# Editing a nanobody against a Thermobacillus NIPSNAP protein

The target was a NIPSNAP domain-containing protein from Thermobacillus, or possibly one domain of it.

Target sequence: MFICFAEYRIAEENRERYLELMARLRPSYPMVYLYEGTDQPGLFVEVWEAGTREEAERLRAMRLAPDSPWNPVNRLASGTVRMWMFHSV

Starting nanobody, numbered sequentially along the chain: QVQLQESGGGLVQAGGSLRLSCVASGRTLSIGNMVWFRQAPGKERKFVAAIGWSRTKYAESVKGRFTISRDNAKNTVHLQMNSLKPEDTAVYYCHSFDVDDYKIYWGKGTQVTVSS

Computed backbone of the complex, before any changes:
């Protein structure tokens, strides 16, 4: 199994818009899990699960693409959103 | 192009059970990204259940009554619906995200009618 991992901050003034956007997006993307830092309010982690390396690469490419339905998430985040790939051991 | 076909809907009395199936055909890298939505007359589509690679997700209104499962060999996802209520009456749609073209595909829907 593979995952794509992203970590970014959402400023407090954007928090409500961000959570509303994520609530609209996530029901159609069951491979996505969202977390907030237990001791770091405003720090968010996305975990995207994939069955193959190729699927993980395509999910990452889609998530970061300018024409993706997820691109508005990038505009709410502080800085540039990057994604890293990992596999189970 | 992905095509999705639902089956297994019908008329059932309250307290009864139905088993829906969604068969995917065409090019897809992951059948595990299947979602069931339902739409009652005059209402918007609402999330019911989803199956990912490692976990399932359920709407609160169906937890404990519905079970989603996958048969990867047949490119099929099932929704076992037990203890059905009149409020479960809707057209049930499956949909999937295709990682090859980044589009969401919908089935045609299957009618579930639960009589009191």
């Amino acid at each position: 199994m593979f995952i794509c991992f992203a970590e970014y901050r959402i400023a407090e003034e954007n928090r409500e818009r961000y959570l509303e956007l994520m609530a609209r997006l996530r029901p159609s993307y069951p491979m996505v899990y969202l977390y907030e830092g237990t001791d770091q309010p405003g720090l968010f982690v996305e975990v995207w699960e994939a069955g193959t390396r190729e699927e993980a690469e395509r999910l990452r490419a889609m998530r970061l693409a300018p024409d993706s339905p997820w691109n508005p998430v990038n505009r709410l985040a502080s800085g540039t959103v990057r994604m890293w790939m990992f596999h189970s051991v | 192009q992905v095509q999705l076909q639902e089956s297994g809907g019908g008329l059932v009395q309250a307290g009864g059970s139905l088993r829906l199936s969604c068969v995917a055909s065409g090019r897809t890298l992951s059948i595990g990204n299947m979602v069931w939505f339902r739409q009652a007359p005059g209402k918007e589509r609402k999330f019911v259940a989803a199956i990912g690679w490692s976990r399932t997700k359920y709407a609160e209104s169906v937890k404990g009554r519905f079970t989603i499962s996958r048969d990867n060999a047949k490119n099929t996802v099932h929704l076992q619906m037990n203890s059905l209520k009149p409020e479960d009456t809707a057209v049930y749609y499956c949909h999937s995200f295709d990682v090859d073209d980044y589009k969401i595909y919908w089935g045609k829907g299957t009618q579930v009618t639960v009589s009191s």

Every structure and binding outcome here comes from prediction, and nothing was measured.

## F97M

F97M, in the nanobody's CDR3, came out behind the starting design in the prediction. The phenylalanine had rested against the target's Y29, L59 and M62, while methionine reached only Y29 and M62. New contacts elsewhere, including a hydrogen bond from binder H95 to target S28, did not make up the difference. A broad, rigid ring may suit this hydrophobic patch better than a flexible chain.

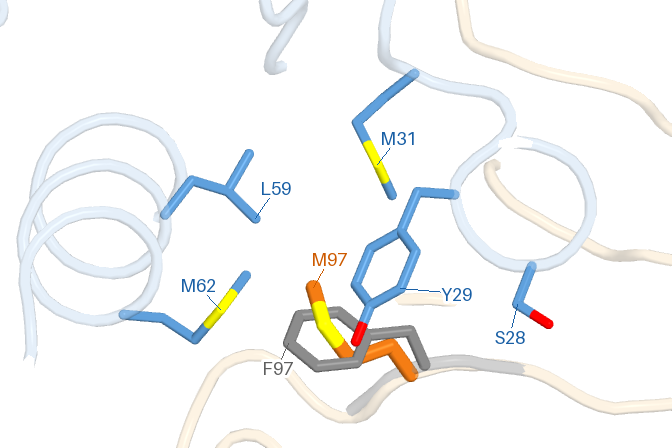
F97M beside the target's Y29, L59 and M62, with the old side chain in gray, the new one in orange and target residues in blue. Dashes in these pictures mark polar contacts in a single prediction; the discussion ignores those that don't recur across predictions.

## R55L and I104H

Together, R55L in CDR2 and I104H in CDR3 were predicted to strengthen binding. Leucine kept the arginine's contact with the target's Y33 but gave up a hydrogen bond to Y35. Isoleucine had only grazed the target's S28 and Y29, whereas histidine settled against both and hydrogen-bonded to Y29.

A ring that can both pack and bond is a plausible source of the gain, though neither edit was tested alone. Both were carried forward in the best design so far.

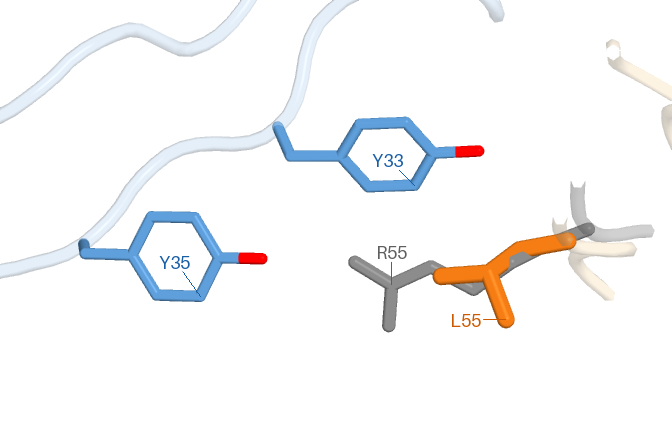
R55L with the target's Y33 and Y35.

## K57I

With K57I in CDR2, the nanobody was far less likely to bind, by the model. The lysine had lain against the target's Y33 and hydrogen-bonded to the backbone of V32, despite sitting near the positive charge of R26. The isoleucine variant could not be placed reliably on the target. Lysine's reach and polar tip may have been worth more than any relief from charge repulsion.

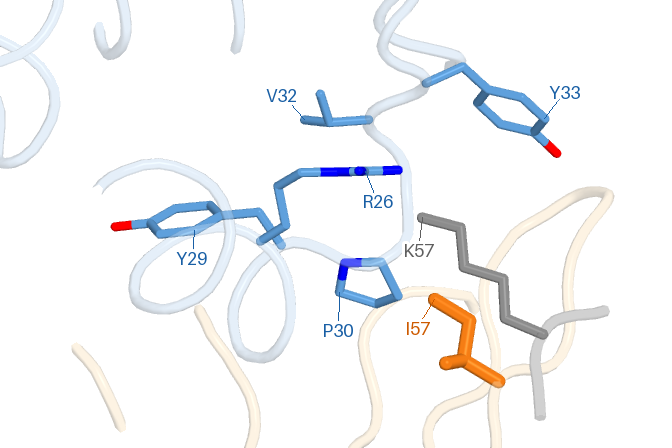
K57I with the target's R26, V32 and Y33.

## W53M and V99E

Pairing W53M in CDR2 with V99E in CDR3 was predicted to weaken binding sharply. Methionine kept the tryptophan's contacts with the target's A50 and G51 but lost E49. Valine had nestled against E55, R58 and L59 on a target helix, while glutamate retained only L59 and brought a negative charge close to E55. Lost packing, repulsion or both could have been responsible.

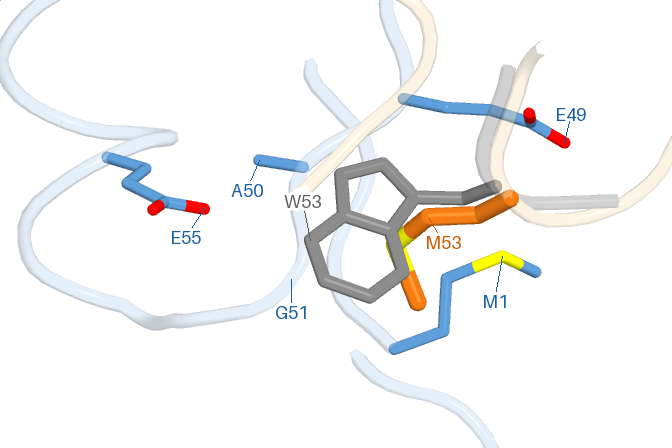
W53M with the target's E49, A50 and G51.

## Y102E

The CDR3 edit Y102E came out far behind the best design so far in the prediction. Tyrosine had leaned on the target's R58 and M62 and made a hydrogen bond to the R58 backbone. Glutamate touched only M62 and formed no salt bridge with the arginine. This suggested that the tyrosine's fit mattered more than offering R58 an opposite charge.

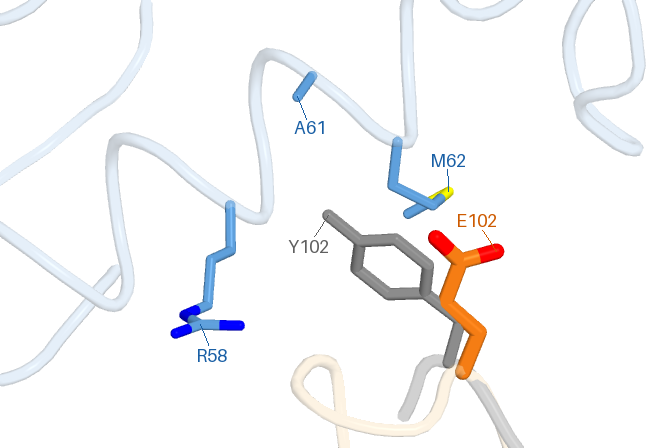
Y102E with the target's R58, A61 and M62.

## V99F and Y102F

By the model, V99F and Y102F together made binding much less likely. F99 traded the valine's contacts with the target's E55 and R58 for Y29, M31 and M62, keeping L59. F102, which lacks tyrosine's hydroxyl, lost the bond to the R58 backbone and lay against M62, A65 and D67. Binder H104 also lost its hydrogen bond to target Y29.

The new hydrophobic contacts apparently could not replace CDR3's original hold, though the two edits could not be judged separately.

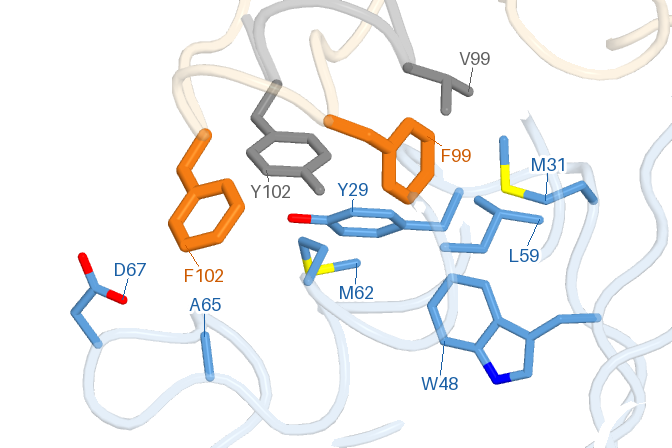
V99F and Y102F with the target's Y29, M31, L59, M62, A65 and D67.

## L55Y

L55Y left predicted binding about level with the best design so far, and it was not adopted. Leucine had touched the target's Y33, while tyrosine turned to P30 and M31 and hydrogen-bonded to the M31 backbone. Meanwhile, binder W53 lost contact with target E49. The gains and losses may simply have cancelled.

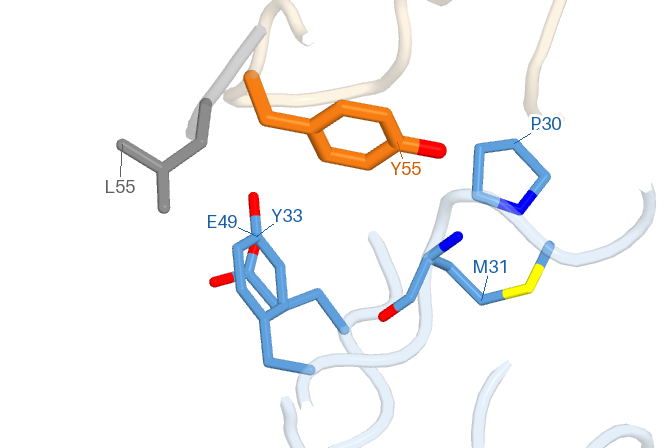
L55Y with the target's P30, M31 and Y33.

## K57Y

K57Y was predicted to weaken binding. Tyrosine kept the contact with the target's Y33, added one with P30 and hydrogen-bonded to the backbone of P30 in place of V32. The like-charge pairing with R26 disappeared, and binder S54 gained a backbone hydrogen bond to target Y33.

These contacts look favorable and do not explain the loss. Tyrosine did fare better than isoleucine, perhaps because it could still bond to the target's backbone.

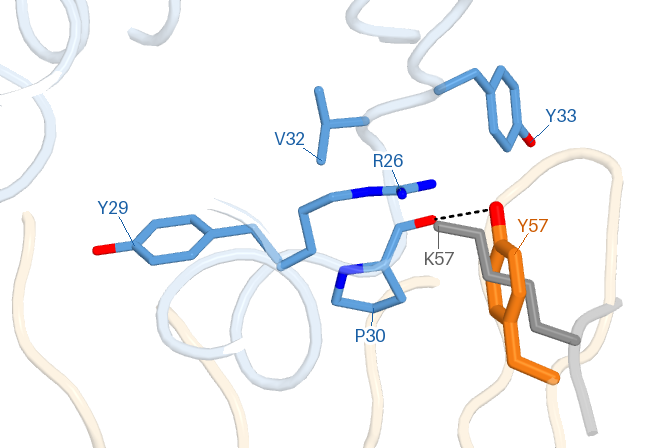
K57Y with the target's R26, P30, V32 and Y33.

## L55Y and F97D

Combining L55Y with F97D put the variant far behind in the prediction. Binder L55 had touched the target's Y33, and F97 had touched Y29 and M62, but the new residues had no trustworthy bound arrangement to inspect. Since L55Y alone had been roughly neutral, F97D was the likelier cause. A small, charged aspartate would be a poor partner for that hydrophobic patch.

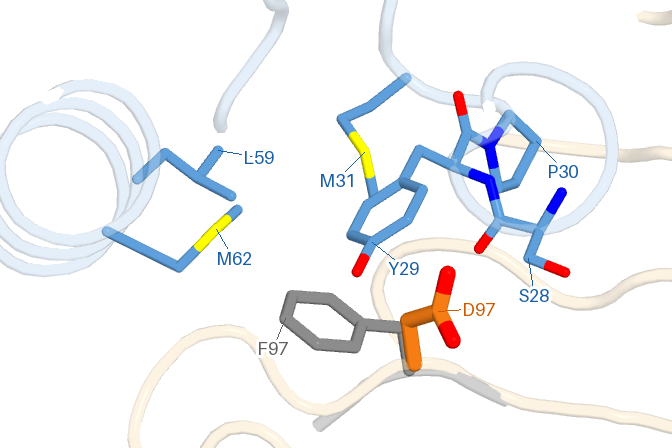
F97D, laid onto the earlier design's pose, with the target's Y29, L59 and M62.

## W53T and K57M

The CDR2 pair W53T and K57M was much less likely to bind, by the model, which settled on no convincing complex. Threonine is too small to cover the tryptophan's footprint on the target's E49, A50 and G51. Methionine has a chain resembling lysine's, but lacks the amine that presumably bonded to the backbone of target V32. Either change could have done the damage.

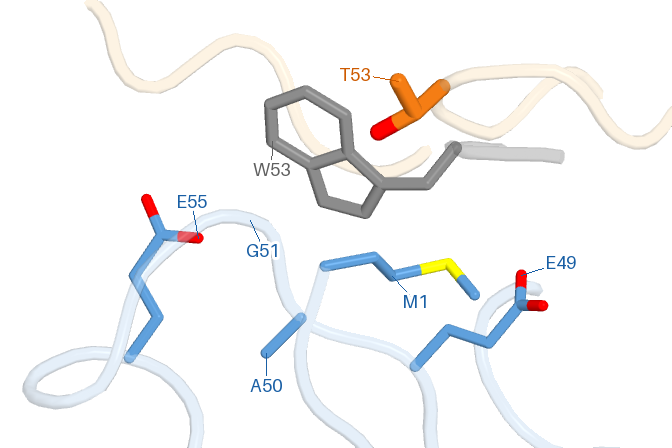
W53T, laid onto the earlier design's pose, with the target's E49, A50 and G51.

## L55I and V99Y

A large drop in predicted binding followed L55I and V99Y. The leucine had met the target's Y33, and the valine had fitted against E55, R58 and L59. With both replaced, the nanobody's position became too uncertain to read contacts from. Tyrosine may have been too bulky beside the helix, but a cost from isoleucine's different branching could not be excluded.

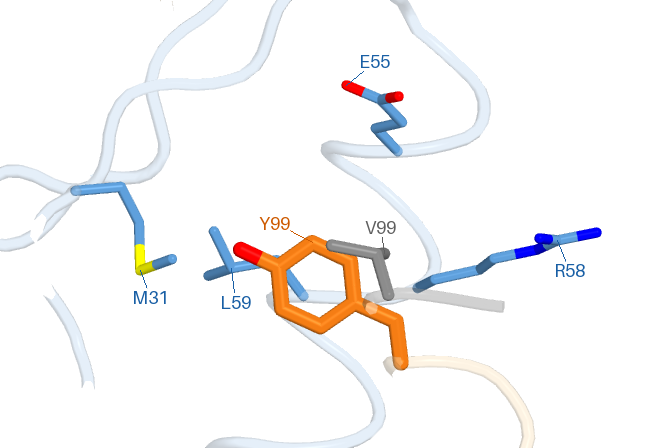
V99Y with the target's E55, R58 and L59.

## D100F

D100F, in CDR3, came out ahead of the best design so far in the prediction. Aspartate had formed a salt bridge with the target's R58. Phenylalanine gave that up, spread across E54, E55 and R58, and made a backbone hydrogen bond to R58.

Glutamate and arginine have nonpolar stems that a ring can rest on, which may have been worth more than the salt bridge. Removing a negative charge near the target's glutamates could also have helped. The edit joined R55L and I104H in the best design so far.

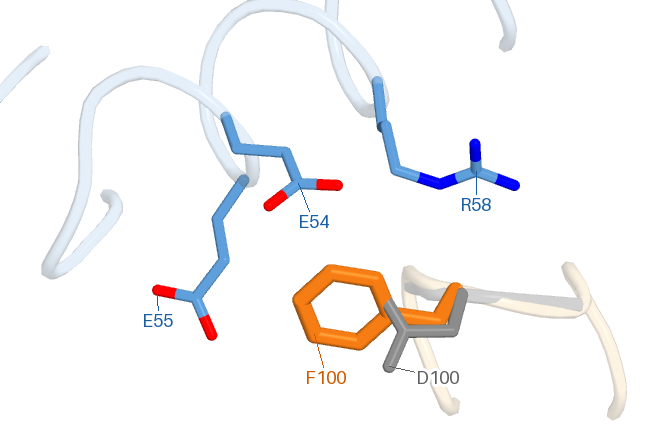
D100F with the target's E54, E55 and R58.

## D101W and H104F

The CDR3 edits D101W and H104F were predicted to weaken binding greatly. Tryptophan, like the aspartate before it, hardly reached the target's R58. F104 lay against the target's S28 and Y29 but lost the histidine's hydrogen bond to Y29. New contacts from binder N33 to target P30 and binder H95 to target S28 did not compensate.

The result fitted the idea that position 104 benefits from a polar ring, although a large, poorly buried tryptophan may have carried its own cost.

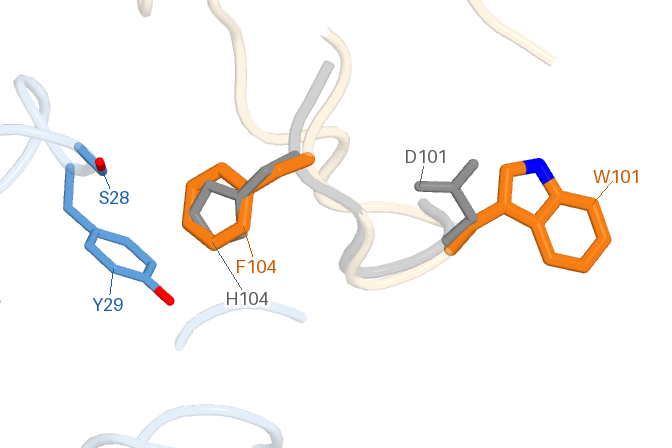
H104F and D101W with the target's S28 and Y29.

## Y102R

Y102R left the nanobody far less likely to bind, by the model. Like glutamate earlier, arginine kept the target's M62 but lost both the packing and the hydrogen bond with R58. Binder V99 also lost a backbone hydrogen bond to that residue, while binder F97 picked up target M31. Because opposite charges both fared badly at 102, losing the tyrosine seemed a better explanation than charge.

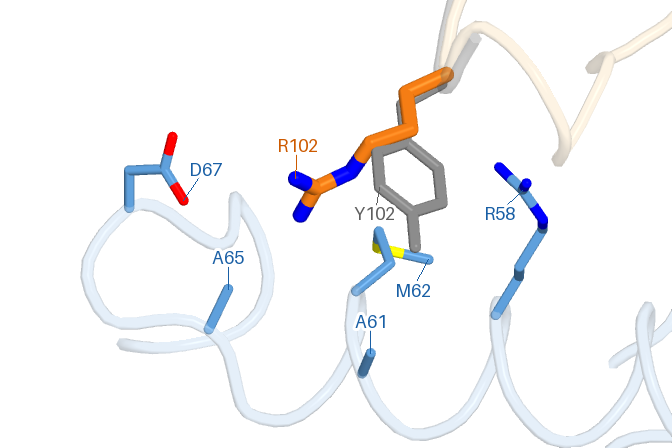
Y102R with the target's R58, A61 and M62.

## V99Y and Y102W

In the prediction, V99Y with Y102W finished well behind the best design so far. Y99 touched the target's E55, R58 and L59 but lacked the valine's backbone hydrogen bond to R58. W102 lay against A61, M62 and A65, giving up the tyrosine's hold on R58. Neither edit was isolated, but larger rings again appeared unable to replace the hydrogen bonds around this target arginine.

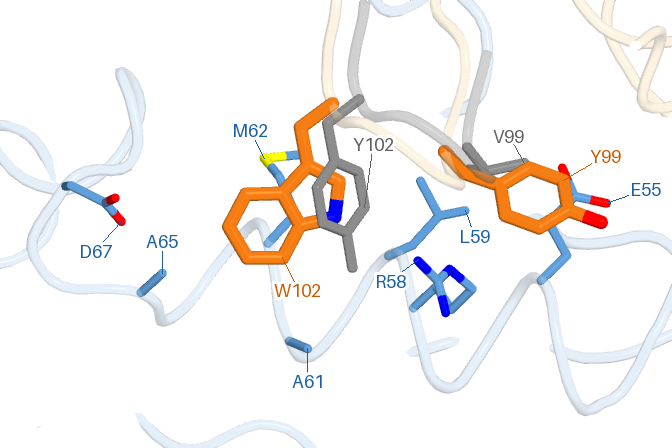
V99Y and Y102W with the target's E55, R58, L59, A61, M62 and A65.

## A50M

The CDR2 edit A50M lowered the predicted likelihood of binding. Alanine had only brushed the target's P30, whereas methionine pressed against both P30 and Y33. The added contact does not account for the decline, though the longer side chain may have crowded its neighbors.

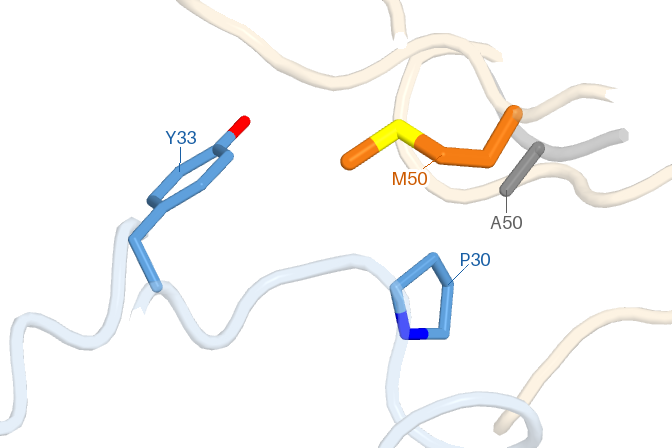
A50M with the target's P30 and Y33.

## F97I

F97I was predicted to weaken binding by a wide margin. Isoleucine kept the target's Y29 and added S28, but lost M62, while binder N33 gained contact with target P30. Methionine had still reached M62 and suffered less, so spanning the gap from Y29 to M62 probably mattered more than hydrophobicity alone.

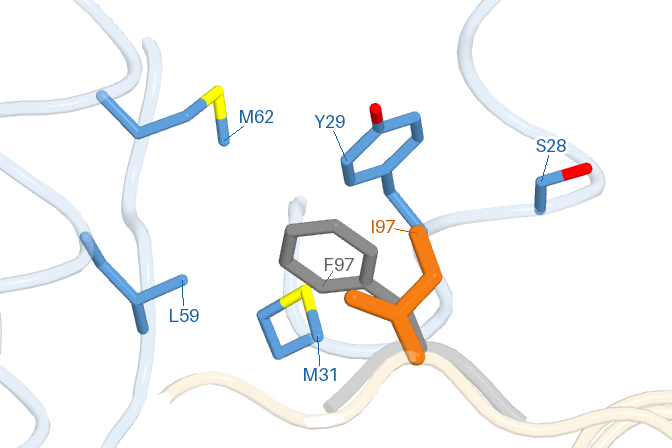
F97I with the target's S28, Y29 and M62.

## The best design and what this target wants

The best design overall carried R55L, I104H and D100F. It came out far ahead of the starting nanobody in the prediction, with a confidently modelled interface.

Final sequence: QVQLQESGGGLVQAGGSLRLSCVASGRTLSIGNMVWFRQAPGKERKFVAAIGWSLTKYAESVKGRFTISRDNAKNTVHLQMNSLKPEDTAVYYCHSFDVFDYKHYWGKGTQVTVSS

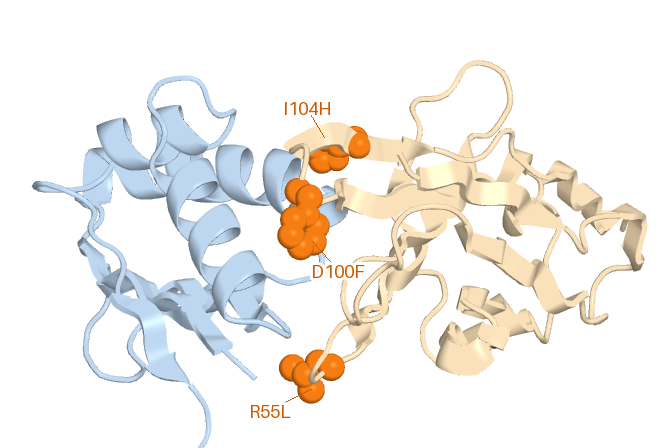
The whole final complex, with the target in pale blue, the binder in pale orange and the side chains that differ from the start as orange spheres.

The predictions favor a CDR3 that covers the target's helix from E54 to M62 and reaches over to Y29. Phenylalanine at 97 bridged Y29 and M62, and phenylalanine at 100 lay across E54, E55 and R58. Tyrosine at 102 supplied both a ring and a hydrogen bond to the R58 backbone, which every replacement lost. Compact valine at 99 and hydrogen-bonding histidine at 104 also looked preferable, though those positions were only changed in pairs.

In CDR2, the predictions favor keeping alanine small at 50 and, less certainly, tryptophan large at 53, where it joined S54 in holding the target's E49. Position 55 accepted leucine or tyrosine. Lysine at 57 beat every alternative tried, although the final model showed only its closeness to target R26, so the reason remains uncertain. Binder F37 and F47 rested on target P27, V35 on P30 and H95 on S28, but none was edited.

The predictions argue against replacing the rings at 97 and 102, putting charge or bulk at 99, or removing K57 just to escape a like charge. Extra contact alone was not enough: this target's models favored packing that preserved the hydrogen bonds to R58 and Y29.